# Fitting a minibinder to the protein component of ribonuclease P

A protein that normally associates with RNA poses a mixed chemical problem. Its flexible arginine and lysine side chains are well solvated, while neighboring nonpolar groups demand a close fit, and a binder must repay the cost of removing water from any polar group it buries. The target here was the ribonuclease P protein component from Oscillospiraceae, and the starting point was a 74-residue minibinder.

Target sequence: MNKQPKPLTLTLNKEFRHAYYQGKSCATPYFILYLVRGRTGMRRYGITTSKKLGGAVQRNRARRLLRTAVWALADELPPGKDLVFVARERILSAKSPEVAAALRSALQRVQREPASGVSRRRGKPPAKKAAVPAGSGKEA

Starting binder: VRRFRDDDFDVEVEIFVPGGGRRRSIRSFLRLLYRVFSYYARRNAARDDDDAKDELEEAKRIALFARRQLERFQ

Co-folded model of the target and the binder:
Amino acid sequence: MNKQPKPLTLTLNKEFRHAYYQGKSCATPYFILYLVRGRTGMRRYGITTSKKLGGAVQRNRARRLLRTAVWALADELPPGKDLVFVARERILSAKSPEVAAALRSALQRVQREPASGVSRRRGKPPAKKAAVPAGSGKEA
Amino acid sequence: VRRFRDDDFDVEVEIFVPGGGRRRSIRSFLRLLYRVFSYYARRNAARDDDDAKDELEEAKRIALFARRQLERFQ
Repeated sequence: MNKQPKPLTLTLNKEFRHAYYQGKSCATPYFILYLVRGRTGMRRYGITTSKKLGGAVQRNRARRLLRTAVWALADELPPGKDLVFVARERILSAKSPEVAAALRSALQRVQREPASGVSRRRGKPPAKKAAVPAGSGKEA
Repeated sequence: VRRFRDDDFDVEVEIFVPGGGRRRSIRSFLRLLYRVFSYYARRNAARDDDDAKDELEEAKRIALFARRQLERFQ
């Protein structure tokens, strides 16, 4: 059975760098959204929750809030894109409509984003390499 | 909806619009997680501050989690 994957480090670096720069991210108080070029004809999402959120009860609540927001905005999701959510601790204090509103805003910002996102008076000079991971909200 | 869980992470994957085998689509998404967070881990390994160390460990754990789920998924 010769199904061993190629060494991901080399191939992944090239393909990941290309896909990463094509992807967009947006941080909100409740989550970070990564919108990544996906497979044709599918919309997929994944919700990651980490130990920083607490135990299973907290992680389940964060997941439920995000899932509810995704389903509430199902018709507004971009076709052919994968969504990756990283839950942030503040989501545990949020209500469902707040998370849905944050997602709608994030989707609008990501879709409006110009190819470079340059020359906006965002007033954040530290982005030396056009850091696509602008979801750097170390939202911790 | 498929859930993947270990001590540090709980990941839910759902295919929103049906299109072919869910199993293949879930595997592709787990590969995406691995690729994205492996990249973040490599970038943060080159940084030299305390925030980078925390982000590196988070990214490494997510990438490792995704790889483990891929191994179990087969």

All structures and outcomes were computational predictions, untested by experiment. Each design carried replacements in the template, meaning the best binder up to that point.

## Glu55 to Pro

Replacing Glu55 with Pro in the binder's second helix left computed binding about the same. Proline usually disrupts a helix, but neither version had a reliable placement on the target, so there may have been little to lose.

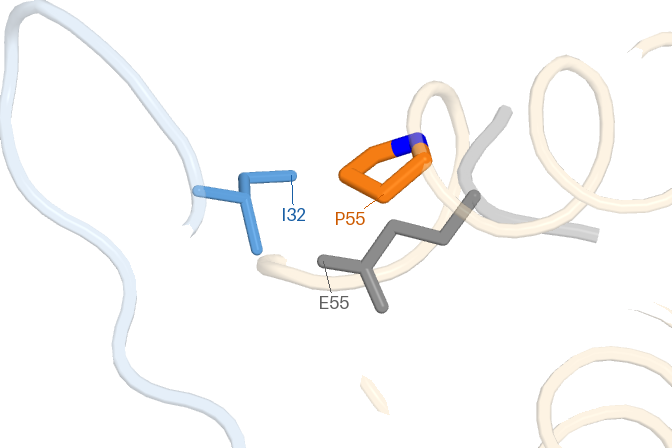
Glu55 to Pro with target Ile32, showing the old side chain in gray, the new one in orange and the target residue in blue. The close-ups each come from a single predicted structure, whose polar contacts are dashed; the text counts only contacts that most of the models share.

## Arg3 to Lys and Val36 to Pro

With Arg3 changed to Lys in the first strand and Val36 to Pro in the first helix, computed binding went down. Proline may have distorted the helix, but neither replacement was isolated and no dependable contacts were available.

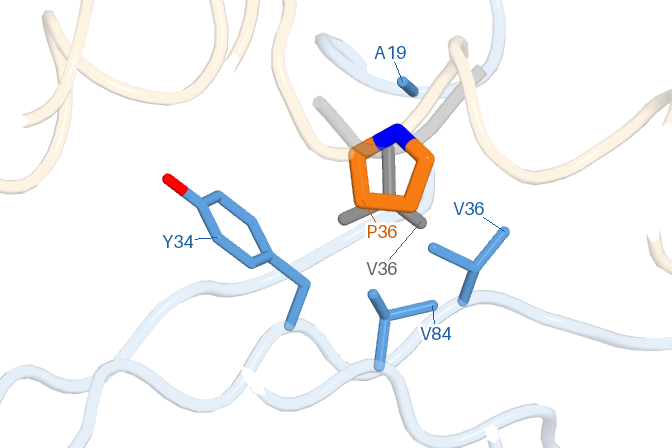
Val36 to Pro, with target Ala19, Tyr34, Val36 and Val84.

## Tyr39 to Trp

Exchanging Tyr39 for Trp in the first helix made no appreciable difference to the modelled interaction. The larger ring left the binder's placement unresolved.

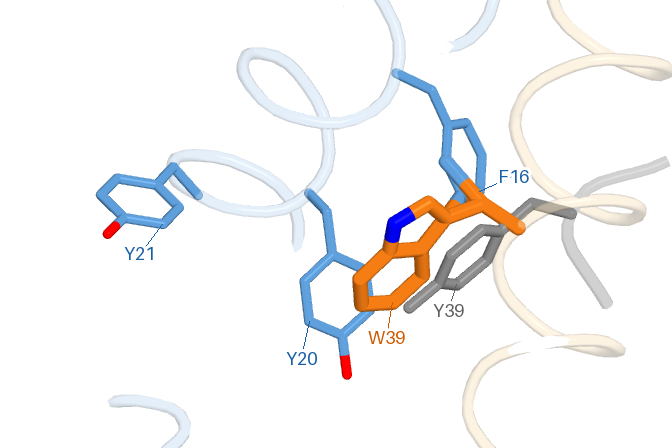
Tyr39 to Trp, with target Phe16, Tyr20 and Tyr21.

## Ser28 to Asp and Leu33 to Phe

Two first-helix replacements, Ser28 to Asp and Leu33 to Phe, left computed binding essentially unchanged. Added charge and aromatic bulk produced no well-defined complex, and the starting binder remained the template.

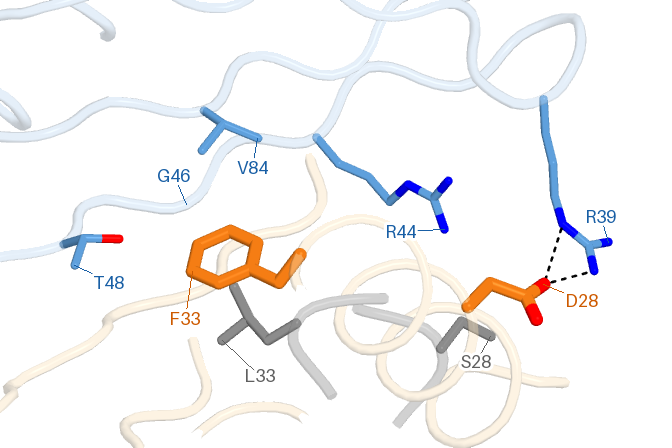
Ser28 to Asp and Leu33 to Phe, with target Arg39, Arg44, Thr48 and Val84.

## Phe9 to Val

When Phe9 in the second strand became Val, the modelled interaction got far stronger. The binder now had a defined placement, although Val9 only grazed target Thr48, Thr49, Ser50 and Arg59. The benefit was therefore probably indirect: β-branched valine favors strand geometry, and removing the ring may have let the strand approach the target. This design became the template.

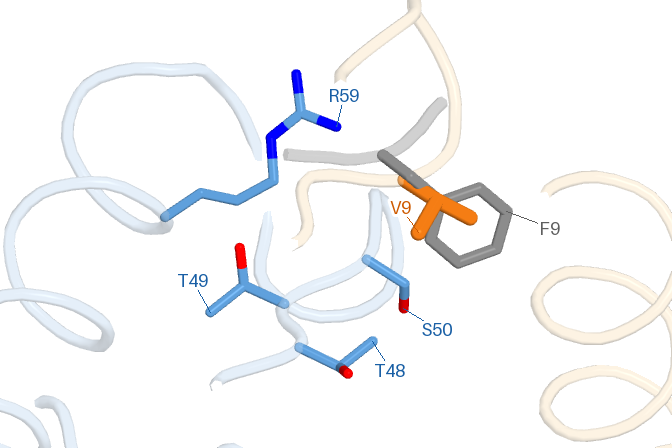
Phe9 to Val, with target Thr48, Thr49, Ser50 and Arg59.

## Phe29 to Leu

Changing Phe29 to Leu in the first helix sent computed binding sharply down. The ring had rested against target Arg44, Tyr45, Gly46 and Val84; with leucine, the binder had no reliable placement. Glycine leaves the target backbone exposed, and a flat ring probably covered it better than a branched chain.

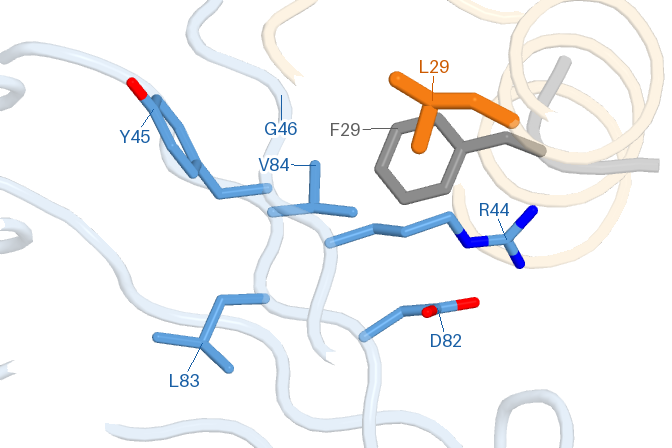
Phe29 to Leu, with target Arg44, Tyr45, Gly46 and Val84.

## Ile15 to Ala

Shortening Ile15 to Ala in the second strand was computed to be roughly neutral. Both side chains lay against target Arg44, suggesting that the extra carbons contributed little. Binder Tyr39 gained a contact with target Ser116, but the replacement was not carried forward.

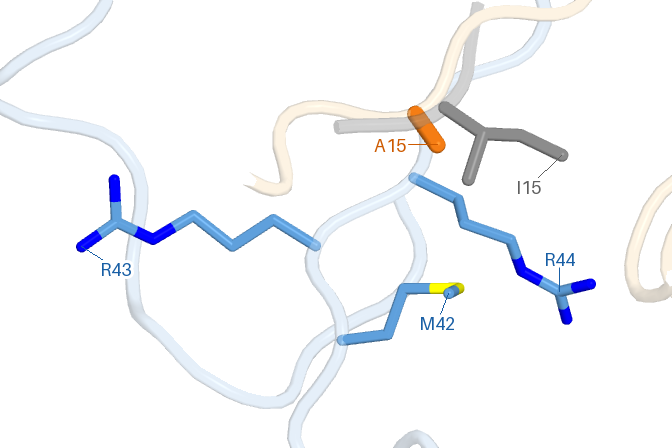
Ile15 to Ala, with target Met42, Arg43 and Arg44.

## Arg24 to Trp

Trp in place of Arg24 in the first helix made the modelled interaction much weaker. Arginine had only brushed target Arg39, and tryptophan found no lasting partner. Elsewhere, binder Arg61 lost its packing against target Lys51. These small changes did not readily explain so large a loss.

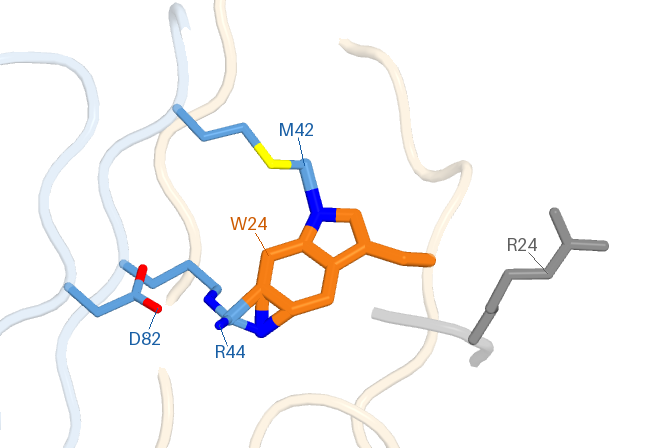
Arg24 to Trp, with target Met42, Arg44 and Asp82.

## Val13 to Phe and Leu33 to Met

Combining Val13 to Phe in the second strand with Leu33 to Met in the first helix was computed to be highly unfavorable. Phe13 pressed on target Gly46, which valine had scarcely reached, while Met33 gave up leucine's packing on target Val84 and only skimmed Thr48.

The binder shifted. Its Phe29 reached target Asp82, but its Asp7 lost a backbone hydrogen bond to target Arg59 and its Arg61 left target Lys51. The added ring may have displaced the strand, although either replacement could have been responsible.

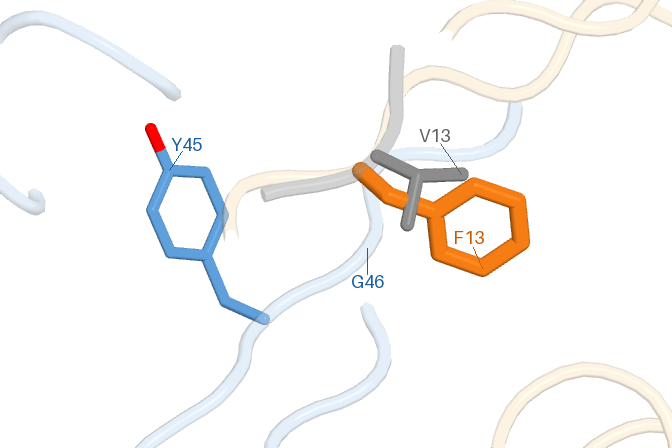
Val13 to Phe, with target Tyr45 and Gly46.

## Phe16 to Leu

On replacement of Phe16 with Leu, in the loop after the second strand, computed binding went up. Leucine preserved the backbone hydrogen bond with target Arg43 and the packing on Arg43 and Tyr45. Neighboring binder Val17 now also packed on that arginine and hydrogen-bonded to its backbone, suggesting that the smaller side chain let the loop settle closer. Leu16 joined Val9 in the template.

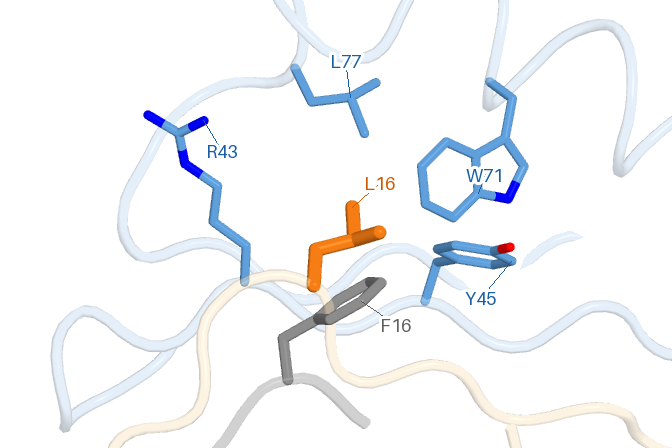
Phe16 to Leu, with target Arg43, Tyr45, Trp71 and Leu77.

## Phe29 to Val and Tyr40 to Ile

The first-helix replacements Phe29 to Val and Tyr40 to Ile greatly weakened the modelled interaction, leaving no well-defined complex. Phe29 had covered the patch around target Gly46, while Tyr40 had packed on target Tyr21 and Tyr34 and hydrogen-bonded to target Ser25. Smaller β-branched residues probably filled these sites poorly and suited the helix less well, but their separate costs were unknown.

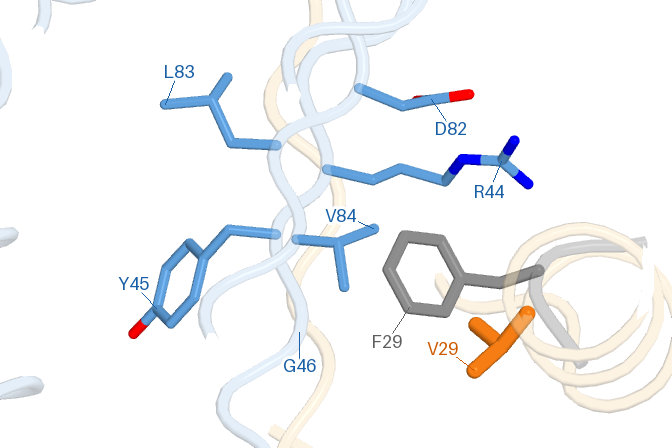
Phe29 to Val, with target Arg44, Tyr45, Gly46 and Val84.

## Val11 to Ile

Extending Val11 to Ile in the second strand lowered computed binding steeply. Both residues packed on target Thr48. However, binder Asp8 lost its backbone hydrogen bond to target Arg59 and binder Arg61 its packing on target Lys51, while binder Phe29 gained contact with target Asp82. One extra carbon may have been enough to pry apart a closely fitted region.

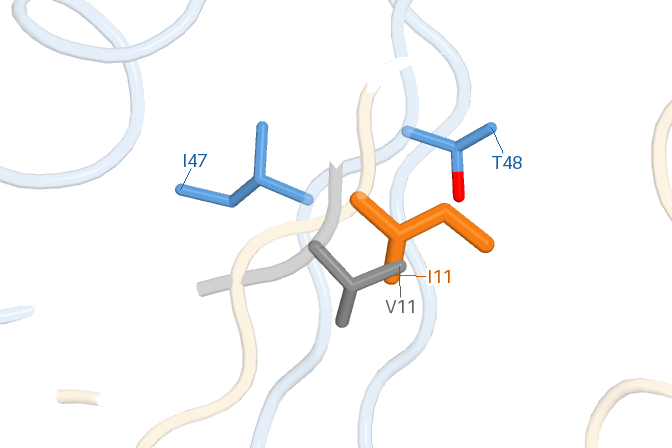
Val11 to Ile, with target Ile47 and Thr48.

## Phe29 to His

With His replacing Phe29 in the first helix, the modelled interaction got far weaker. The packing on target Arg44, Tyr45, Gly46 and Val84 gave way to an uncertain placement. Histidine is flat but smaller and more polar; together with the aliphatic variants, it suggested a need for size, flatness and hydrophobicity at once.

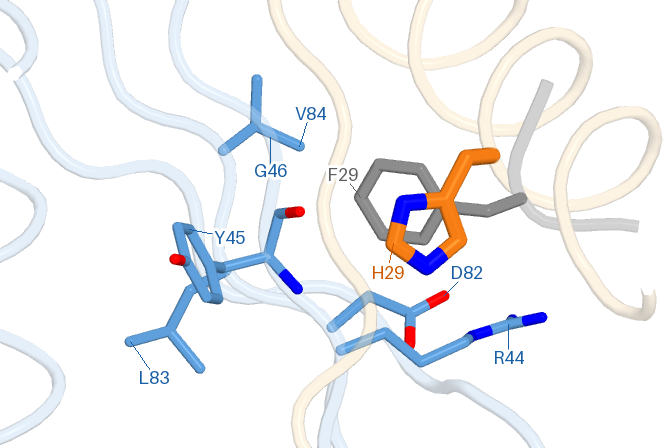
Phe29 to His, with target Arg44, Tyr45, Gly46 and Val84.

## Val17 to Asp and Arg61 to Leu

Pairing Val17 to Asp in the loop with Arg61 to Leu in the second helix was computed to be favorable. Valine had packed on target Arg43 and paired with its backbone. Aspartate formed a salt bridge with that arginine, still hydrogen-bonded to its backbone, and extended the packing to target Met42. Leu61 kept the contact with target Lys51 without holding two positive charges together.

Binder Glu58 also gained packing on target Ser50 and a salt bridge with target Lys52, and binder Phe29 reached target Asp82. Better charge matching plausibly explained the gain, though neither replacement was tested alone. Both entered the template.

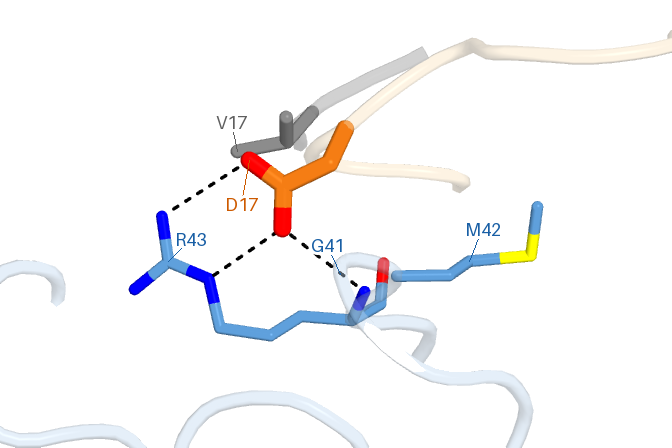
Val17 to Asp, with target Gly41, Met42 and Arg43.

## Val36 to Tyr

After Val36 in the first helix became Tyr, computed binding went down. Valine had fitted against target Tyr21 and Tyr34; tyrosine met target Tyr20, Tyr34 and Val36, and the binder moved. Its Tyr39 gained target Leu12, Phe16 and Arg17 as partners, but its Phe37 lost target Val86, and its Tyr40 lost target Tyr21 and Ser25. The larger ring apparently forced a poor exchange of contacts.

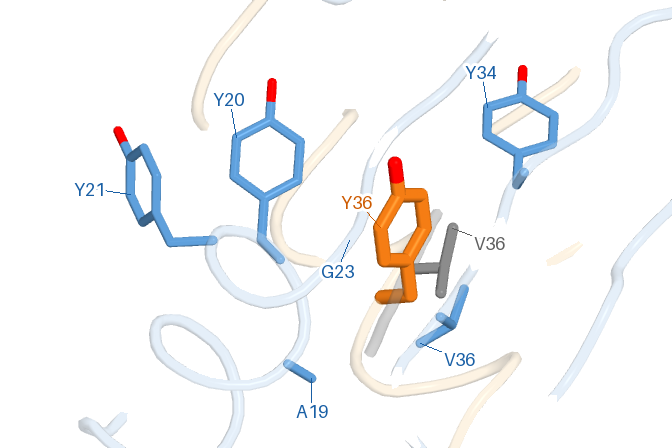
Val36 to Tyr, with target Tyr20, Tyr21, Tyr34 and Val36.

## Glu12 to Asn

Replacing Glu12 with Asn in the second strand was computed to be strongly unfavorable. The backbone hydrogen bond with target Ile47 and packing on target Arg63 survived, but the salt bridges to target Arg63 and Arg67 disappeared. Binder Glu14 picked up target Arg67 and Tyr45, and binder Ile15 reached target Met42. These contacts apparently could not substitute for a carboxylate engaging both arginines.

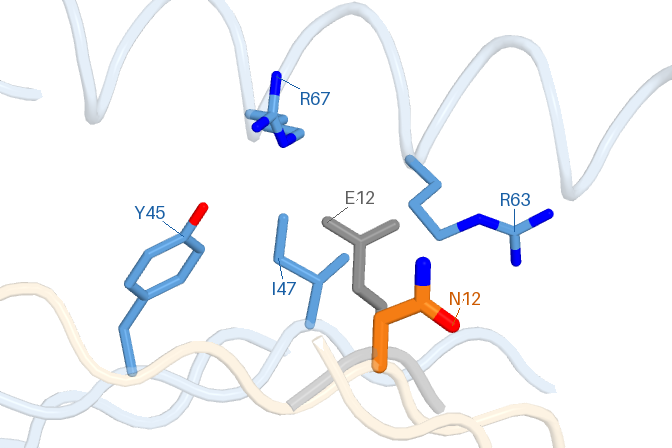
Glu12 to Asn, with target Tyr45, Ile47, Arg63 and Arg67.

## Phe9 to Val, Phe16 to Leu, Val17 to Asp and Arg61 to Leu together

The best design carried these four replacements. Its interface was confidently predicted, and its computed binding was far above that of the starting binder.

Final binder: VRRFRDDDVDVEVEILDPGGGRRRSIRSFLRLLYRVFSYYARRNAARDDDDAKDELEEAKLIALFARRQLERFQ

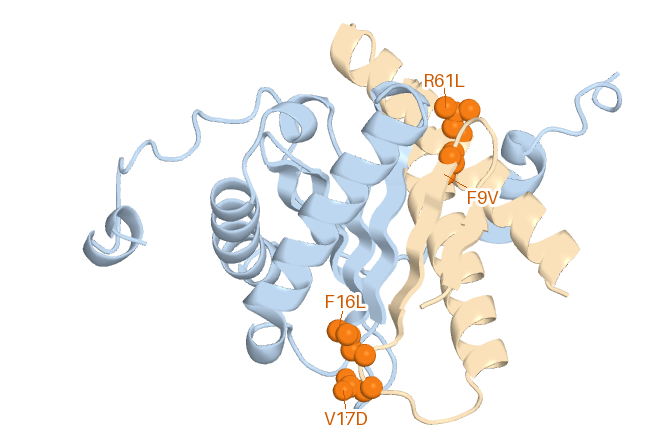
The final complex, with the target in pale blue, the binder in pale orange and the replaced side chains as orange spheres.

The predictions favored a binder whose residues 8, 10, 12, 14 and 16 paired backbone to backbone with target Lys51, Thr49, Ile47, Tyr45 and Arg43, respectively. Compact side chains suited this stretch: valine at 9, 11 and probably 13, and leucine at 16, while position 15 tolerated alanine.

They also favored acidic partners for the target's basic residues, with binder Glu12 facing Arg63 and Arg67, binder Asp17 facing Arg43, binder Asp8 facing Lys51 and binder Glu58 facing Lys52. Uncharged binder Leu61 lay beside target Lys51. On the binder's first helix, the preferred arrangement kept phenylalanine at 29 over target Gly46, with Leu33, a small Val36, and aromatic Phe37 and Tyr40 covering the adjoining nonpolar surface.

The changes to avoid, according to the predictions, were adding bulk to the paired strand or position 36, placing tryptophan at 24, removing the carboxylate at 12 and giving up the phenyl ring at 29.